The starting design is a 120-residue nanobody that rests all three of its CDR loops against helices of its target, a putative addiction module antidote protein from Sutterellaceae. The structures and binding calls here all come from computation, and none has been measured.

The target, possibly one domain of the full protein: MQESAQAIQEQASDSAPSEALESEGASRLYLAACFFEDKGDGRLIKQALNKIAKAKGISGVARASGLTRAGLYKALSDEGDPKLSTVLAIMKALDLTR

The starting nanobody: QVQLQESGGGLVQAGGSLRLSCAASGSIGTIDIMGWYRQAPGKQRELVAAIILRRIPVYANSVKGRFTISRDNAANTVYLQMNSLKPEDTAVYYCNVVADQGEGGLGSYWGQGTQVTVSS

Modelled complex:
Amino acid sequence: MQESAQAIQEQASDSAPSEALESEGASRLYLAACFFEDKGDGRLIKQALNKIAKAKGISGVARASGLTRAGLYKALSDEGDPKLSTVLAIMKALDLTR
Amino acid sequence: QVQLQESGGGLVQAGGSLRLSCAASGSIGTIDIMGWYRQAPGKQRELVAAIILRRIPVYANSVKGRFTISRDNAANTVYLQMNSLKPEDTAVYYCNVVADQGEGGLGSYWGQGTQVTVSS
Repeated sequence: MQESAQAIQEQASDSAPSEALESEGASRLYLAACFFEDKGDGRLIKQALNKIAKAKGISGVARASGLTRAGLYKALSDEGDPKLSTVLAIMKALDLTR
Repeated sequence: QVQLQESGGGLVQAGGSLRLSCAASGSIGTIDIMGWYRQAPGKQRELVAAIILRRIPVYANSVKGRFTISRDNAANTVYLQMNSLKPEDTAVYYCNVVADQGEGGLGSYWGQGTQVTVSS
């Protein structure tokens, strides 16, 4: 029985202390902390989603969230004030709502 | 390129203590998370403790009250003080660093692991 547990633990990066070995847990932990620390203006949440989206690939995240690349950048910029529905679409595209 | 240097593992009797350390060096960017995961034989890797946003400690329920995580921000070093060790704590402990790499976004880096063995 080849389980997801084996796939998860099979390979830490061998050639450097670590490369992007397993980012899903780190992204969820990071975002959760940003929700706790945010002052209520969403600034930390936008920054977190931006960093996670860059790591996963902006073009793919934009496509999966129903946004253009420019729209995604604008939504997550310091000046952006995205609607809640937009934030949720981005989080779903990043697999952060499950 | 990020290098992680782990130390402090070993063999200890139940009830004993160990202190793990992990120093990060190289082209790190901004470190957002430093912490420790562990993996026992036949088990999934699990979070033990982490410091998030350079100041917020998080612990697995199984280690609360026994383990203390701390960080030296100037040295980019995280420590795990493990007290009241139990045989169930036996595992390979991995340092994990999550850092903002600018255009590349968040990167996750892992140490090679250090064995902690707690004998009855």

Numbering runs sequentially along each chain, with no antibody scheme. In CDR1, D32 and I33 lie against the target's Y30, and D32 forms a salt bridge with the target's K51. In CDR2, I52 and L53 cover a largely nonpolar patch made of the target's L29, Y30, A33 and C34, while L53, R55 and I56 surround the target's E37. In CDR3, D100 also pairs with the target's K51, and L106 nestles against its Y30 and K51, hydrogen bonding to the latter backbone to backbone. Each round edits the baseline, the best design so far.

Can the S108H variant out-bind the starting design? No, it is predicted to fall short. S108, in CDR3, only grazes the target's A20, L21 and E22, and with histidine there the binder finds no reliable pose. The ring may be hard to fit in this arrangement, though such faint contacts explain little.

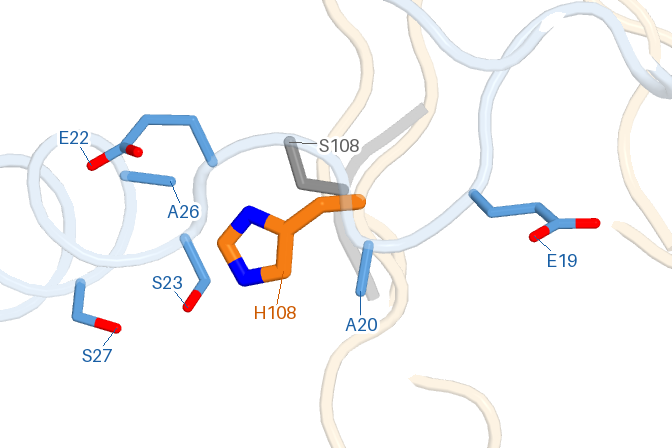
S108H near the target's E22 and S23, with the designs superimposed, the old side chain gray, the new one orange and target residues blue. Throughout, dashed lines are the polar contacts of just the one model drawn; some don't hold up in repeat predictions, and the text doesn't count them.

Are I33Y, I56K and Y109H together a gain or a loss for binding? Seemingly a loss, as modelled, with no dependable pose. Tyrosine adds bulk beside the target's Y30, lysine puts a charge where I56 lay against the target's E37, and Y109 in CDR3 had no lasting contact to lose. Any of them could be responsible.

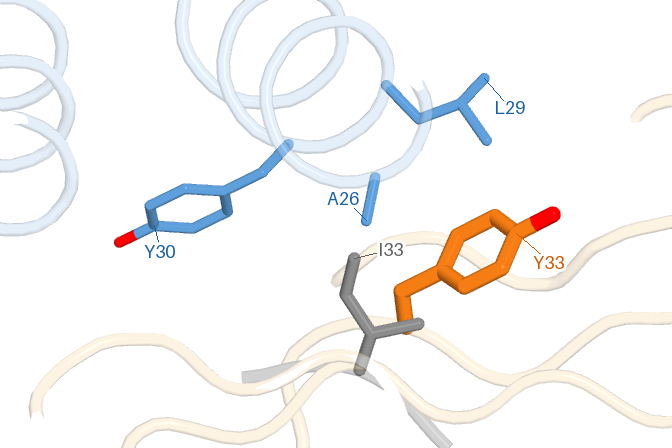
I33Y beside the target's A26, L29 and Y30.

True or false: L53Y, R55N and G104R would cost the binder some binding. False; predicted binding is about the same, and the baseline stays. In a shifted pose, Y53 keeps the leucine's contacts with the target's Y30, C34 and E37 but misses A33. Neutral N55 gives up the salt bridge to the target's E37, while CDR3's R104, like the glycine, only skims the target's K54 and A55. Either these changes matter little or they offset one another.

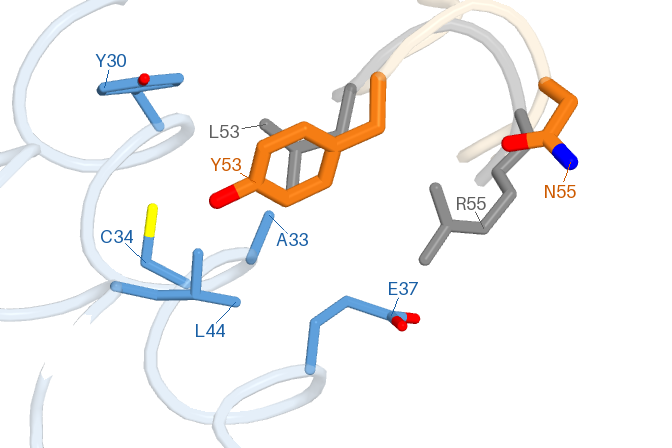
L53Y and R55N with the target's Y30, A33, C34 and E37.

Could D32G boost affinity for the target? No, it likely reduces binding, and the predicted pose becomes uncertain. Glycine has no side chain to lean on the target's Y30 and no charge to offer its K51, so this single edit suggests that the acid helps anchor CDR1.

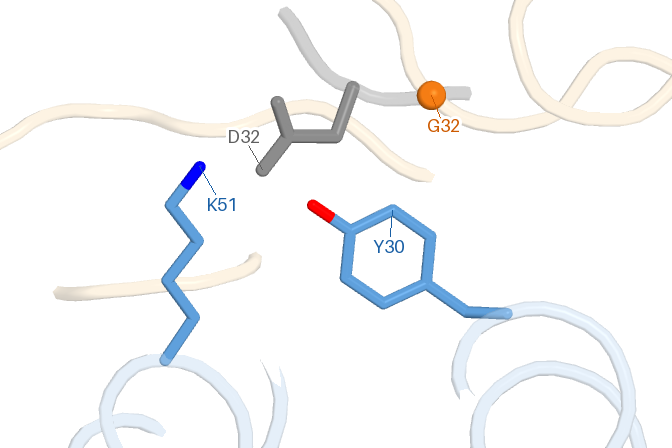
D32G next to the target's Y30 and K51.

Would I33V help or hurt the interaction? Hurt, by prediction, leaving no convincing placement. Valine is just one carbon smaller than isoleucine, but that carbon may be what lets the side chain reach the target's Y30.

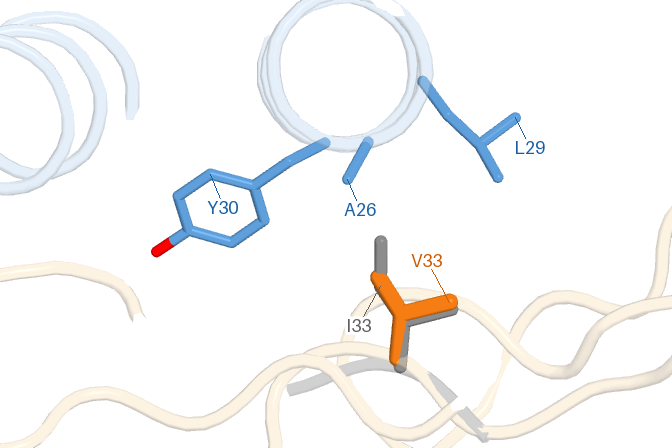
I33V in superimposed designs, near the target's A26, L29 and Y30.

Can a variant with R55K, I56Y and G104K out-bind the baseline? Yes, the prediction says it can, and all three edits carry forward. The pose shifts, and K55 keeps the salt bridge to the target's E37 while also lying against it. Y56 meets the target's F36 and hydrogen bonds to E37, a natural fit for an aromatic ring with a polar tip. K104 remains at the fringe. The richer CDR2 contacts are a plausible cause, but no edit is tested alone.

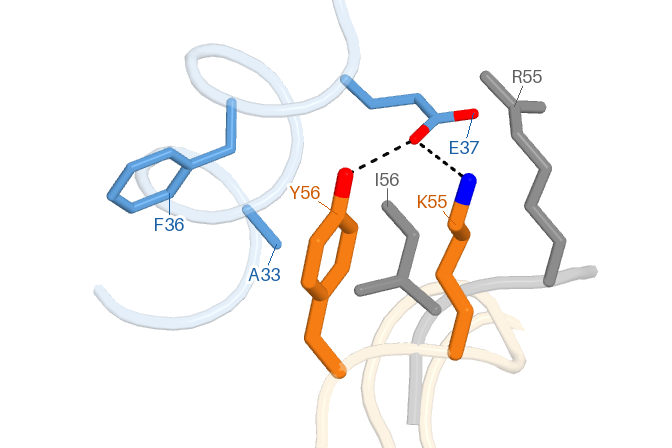
I56Y and R55K facing the target's A33, F36 and E37.

Is Y56P with Q101E a gain or a loss? Seemingly a large loss in predicted binding, with no trustworthy pose. Proline removes the ring and hydroxyl that met the target's F36 and E37, and it constrains the backbone. Glutamate adds a charge in CDR3 where Q101 touched the target's P17. Either change could contribute.

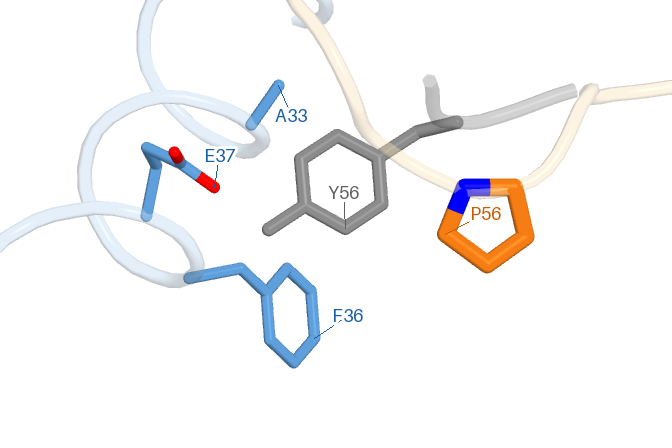
Y56P near the target's F36 and E37, with the designs superimposed.

True or false: D32E would weaken binding. False; it gains binding in the prediction and joins the baseline. E32 keeps both the contact with the target's Y30 and the salt bridge to its K51. As the pose adjusts, the binder's Y56 settles against the target's E37 and its Y109 leaves the target's P17. The longer acid may give the binder room to seat itself better while holding the same charge pair.

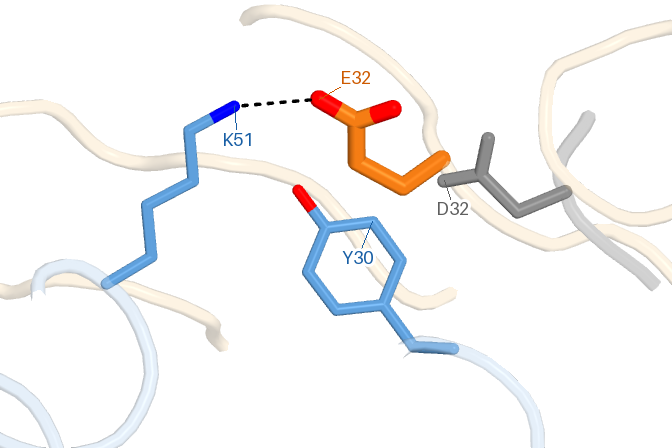
D32E alongside the target's Y30 and K51.

Could I33S, I52F and K104S boost affinity? No, the computed binding drops, and the binder adopts a different pose. Small, polar S33 loses the isoleucine's hold on the target's A26 and Y30. F52 adds the target's Y30 to its existing contacts with L29 and A33, and S104 stays peripheral. The loss at position 33 fits the earlier valine result, though the larger ring at 52 could also be unsettling the fit.

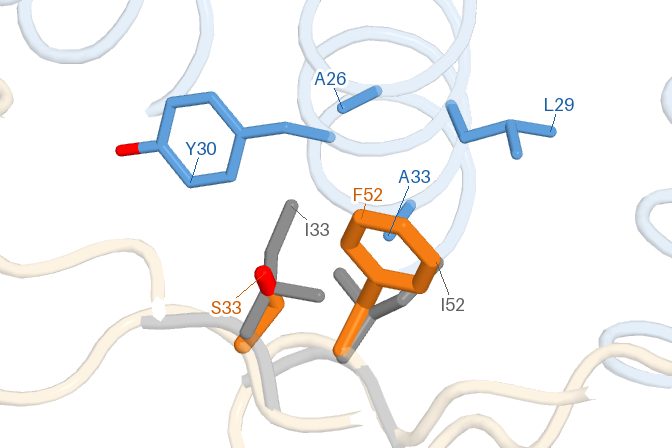
I52F and I33S in superimposed designs, with the target's A26, L29, Y30 and A33.

Would I33V help or hurt on the current baseline? Hurt, the prediction says. The pose shifts, and valine merely brushes the target's A26 and Y30, where isoleucine sat snugly. The same lone edit has now lost in two backgrounds, which points to a need for isoleucine's reach.

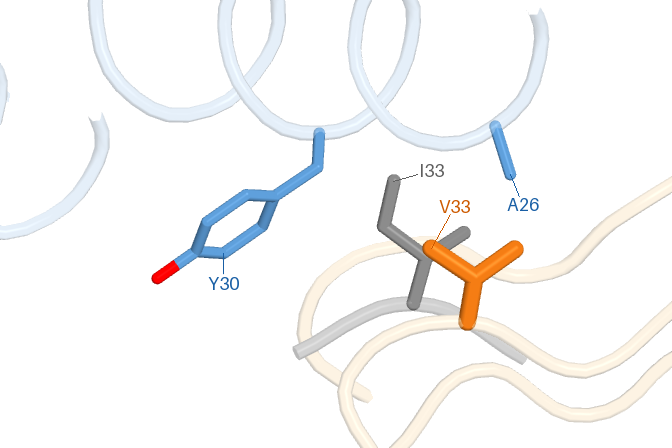
I33V opposite the target's A26 and Y30.

Can K55R, Y56F and K104V together out-bind the baseline? No, they are expected to fall short. R55 preserves the salt bridge to the target's E37, but F56, lacking a hydroxyl, loses its hydrogen bond and contact with E37 and keeps only the target's F36. V104 gains a backbone hydrogen bond with the target's A55, while the shifted pose draws the binder's I33 off the target's A26. The missing hydroxyl is a reasonable suspect, though it is not isolated.

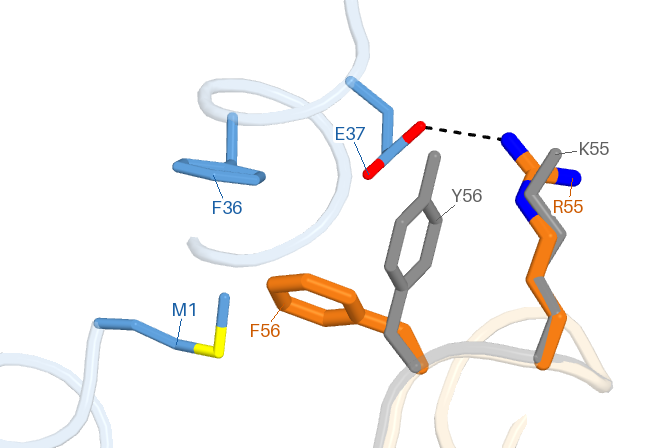
Y56F and K55R near the target's F36 and E37, with the designs superimposed.

Do L53Y, E103K and L106R amount to a gain or a loss? Seemingly a heavy loss, with no credible pose predicted. Y53 appeared in an earlier tie, and E103 in CDR3 scarcely reached the target's K54. That casts suspicion on R106, which trades a leucine tucked against the target's Y30 and K51 for a positive charge beside that lysine. K103 could add repulsion of its own.

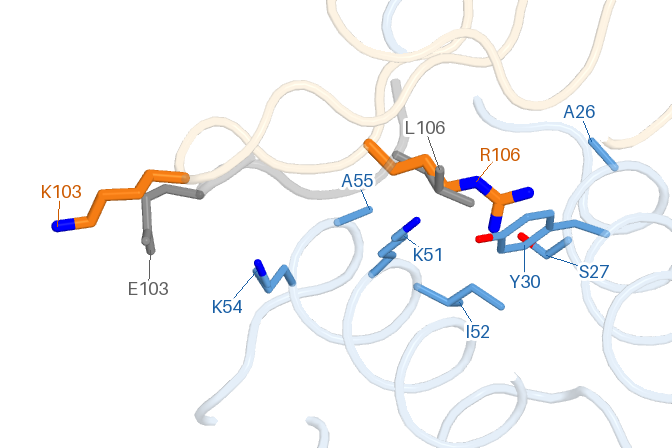
L106R and E103K in superimposed designs, near the target's Y30, K51 and K54.

True or false: G105H with L106Y would cost the binder some binding. True, a great deal is predicted to be lost, along with any clear pose. G105 lay at the edge of the target's K51, K54 and A55, and L106 fitted against its Y30 and K51. Two rings may crowd this stretch, or the loop may need glycine's flexibility to make the backbone bond at 106.

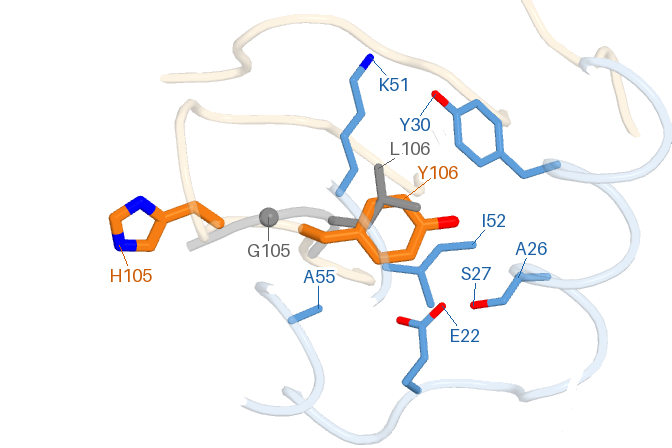
L106Y and G105H by the target's Y30, K51 and A55, with the designs superimposed.

Could K104R boost affinity? No, predicted binding stays about level, so lysine remains. The pose shifts and R104 makes a backbone hydrogen bond with the target's A55, which the lysine hardly touched. Valine made that bond too, so it probably reflects loop placement more than side chain chemistry.

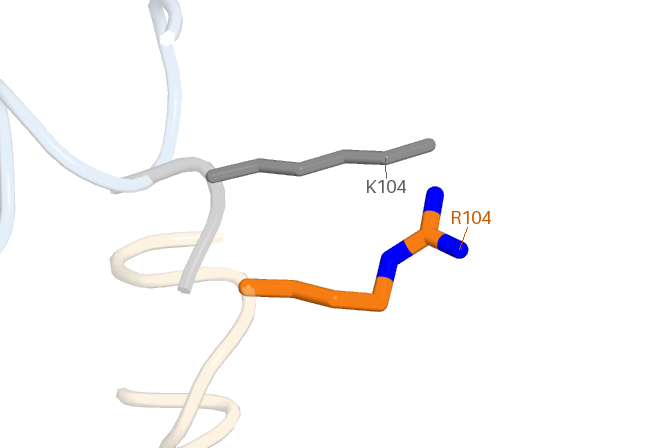
K104R, with no target residue close enough to be drawn.

Would Y56P, Q101E and G107Q help or hurt? Hurt, as modelled. P56 gives up the tyrosine's contacts with the target's F36 and E37. In CDR3, position 101 is clear of the target before and after, and Q107 just reaches the target's A55. The shifted pose brings the binder's K55 snug against the target's E37 but takes its I33 away from the target's A26. Losing the tyrosine seems the simplest explanation.

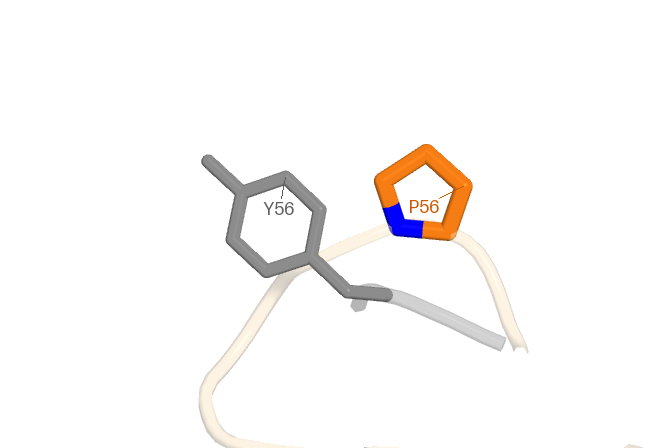
Y56P in superimposed designs, with no target residue near enough to show.

Can K55R, Y56I and K104P together out-bind the baseline? No, they are predicted to fall far short. R55 still pairs with the target's E37, and I56 touches E37 but loses the hydrogen bond and the target's F36. P104 stays marginal, yet in the shifted pose the binder's L106 loses its backbone bond to the target's K51. Proline may distort CDR3 just as CDR2 loosens its grip.

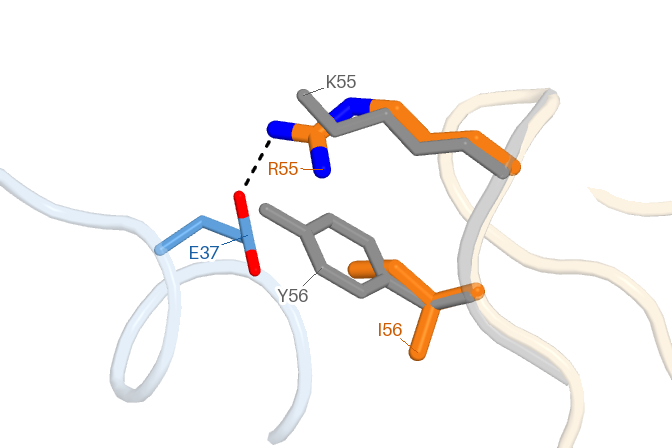
Y56I and K55R beside the target's E37, with the designs superimposed.

Is R54G with S108H a gain or a loss? Seemingly a gain in predicted binding, and both edits enter the baseline. The binder takes a different pose, with H108 resting on the target's S23, whereas the serine only skirted its E19, L21 and E22. Position 54 in CDR2 has no lasting contact either way, though glycine may free the loop. S108H lost on its own in the first round, so its effect may depend on R54G or the intervening edits, or R54G may supply the gain.

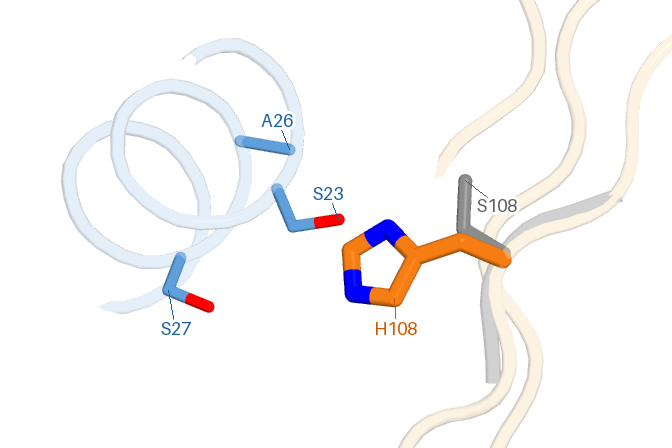
S108H in superimposed designs, near the target's S23, A26 and S27.

True or false: G107Q would cost the binder some binding. False; predicted binding improves, and the edit is kept. Glycine made no steady contact and glutamine only brushes the target's A55, too little to explain the gain. The same edit was part of a losing trio earlier, a reminder that a group's result need not apply to each member.

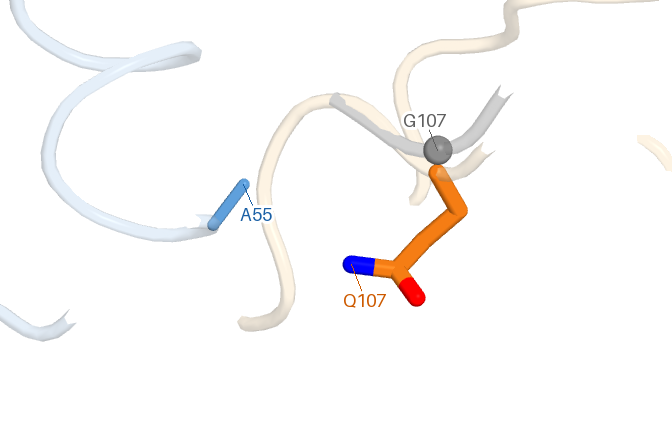
G107Q next to the target's A55.

Could I52T, Y59V and D100N boost affinity? No, they are expected to reduce it sharply, and no firm pose emerges. Threonine puts a smaller, polar group against the target's L29 and A33. Valine might disturb the CDR2 backbone where Y59 hydrogen bonds to the target's Q9, and asparagine removes the charge that paired with its K51. The blame cannot be divided among them.

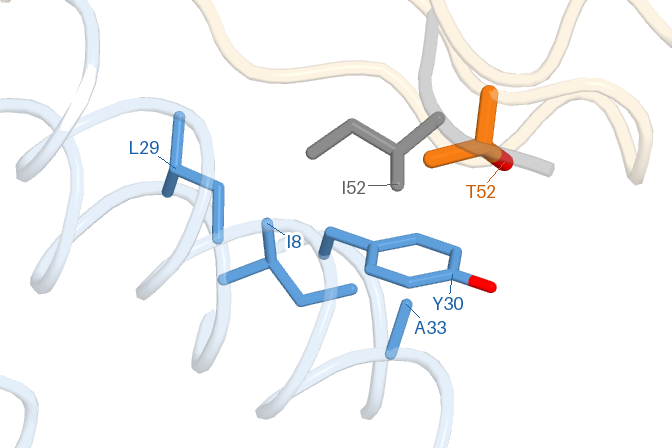
I52T near the target's L29, Y30 and A33, with the designs superimposed.

The best design overall carries D32E, R54G, R55K, I56Y, G104K, G107Q and S108H. It is predicted to bind far better than the start, with a confidently modelled interface.

Its sequence: QVQLQESGGGLVQAGGSLRLSCAASGSIGTIEIMGWYRQAPGKQRELVAAIILGKYPVYANSVKGRFTISRDNAANTVYLQMNSLKPEDTAVYYCNVVADQGEKGLQHYWGQGTQVTVSS

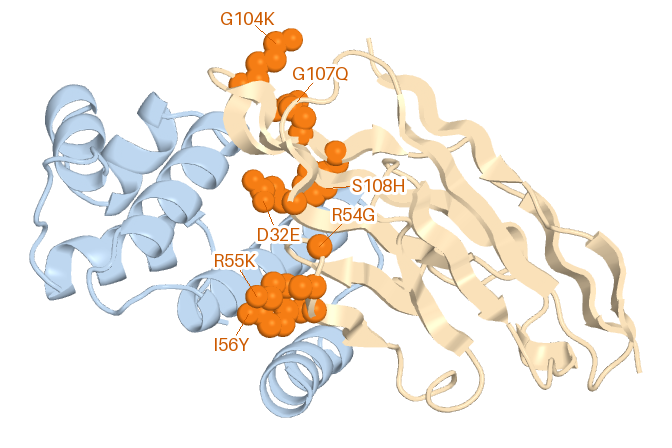
The final complex, with the target pale blue, the binder pale orange and side chains that differ from the start as orange spheres.

For this target, the predictions favor a close nonpolar fit along the helix bearing A26, L29, Y30 and A33, supplied by the binder's I33, I52, L53 and L106. They also favor complementary charges on either side. The binder's E32 and D100 meet the target's K51, with glutamate preferred at 32, and the binder's K55 meets the target's E37, although one variant tied without that salt bridge. At position 56 they favor tyrosine, whose ring reaches the target's S4, I8, A33 and F36 in the final model while it hydrogen bonds to E37.

Around that core, the binder's H108 hydrogen bonds to the target's S23, and its P57, V58 and Y59 line the target's first helix. Framework residues Y37, R45 and W110 gather around the target's E22, though they were never varied. Position 104 takes lysine or arginine about equally well.

The clearest things to avoid are shortening the binder's I33 and stripping the acid from position 32. With less certainty, since the edits came in groups, the predictions also disfavor replacing Y56, putting bulk or positive charge at 106, and introducing proline at 56 or 104.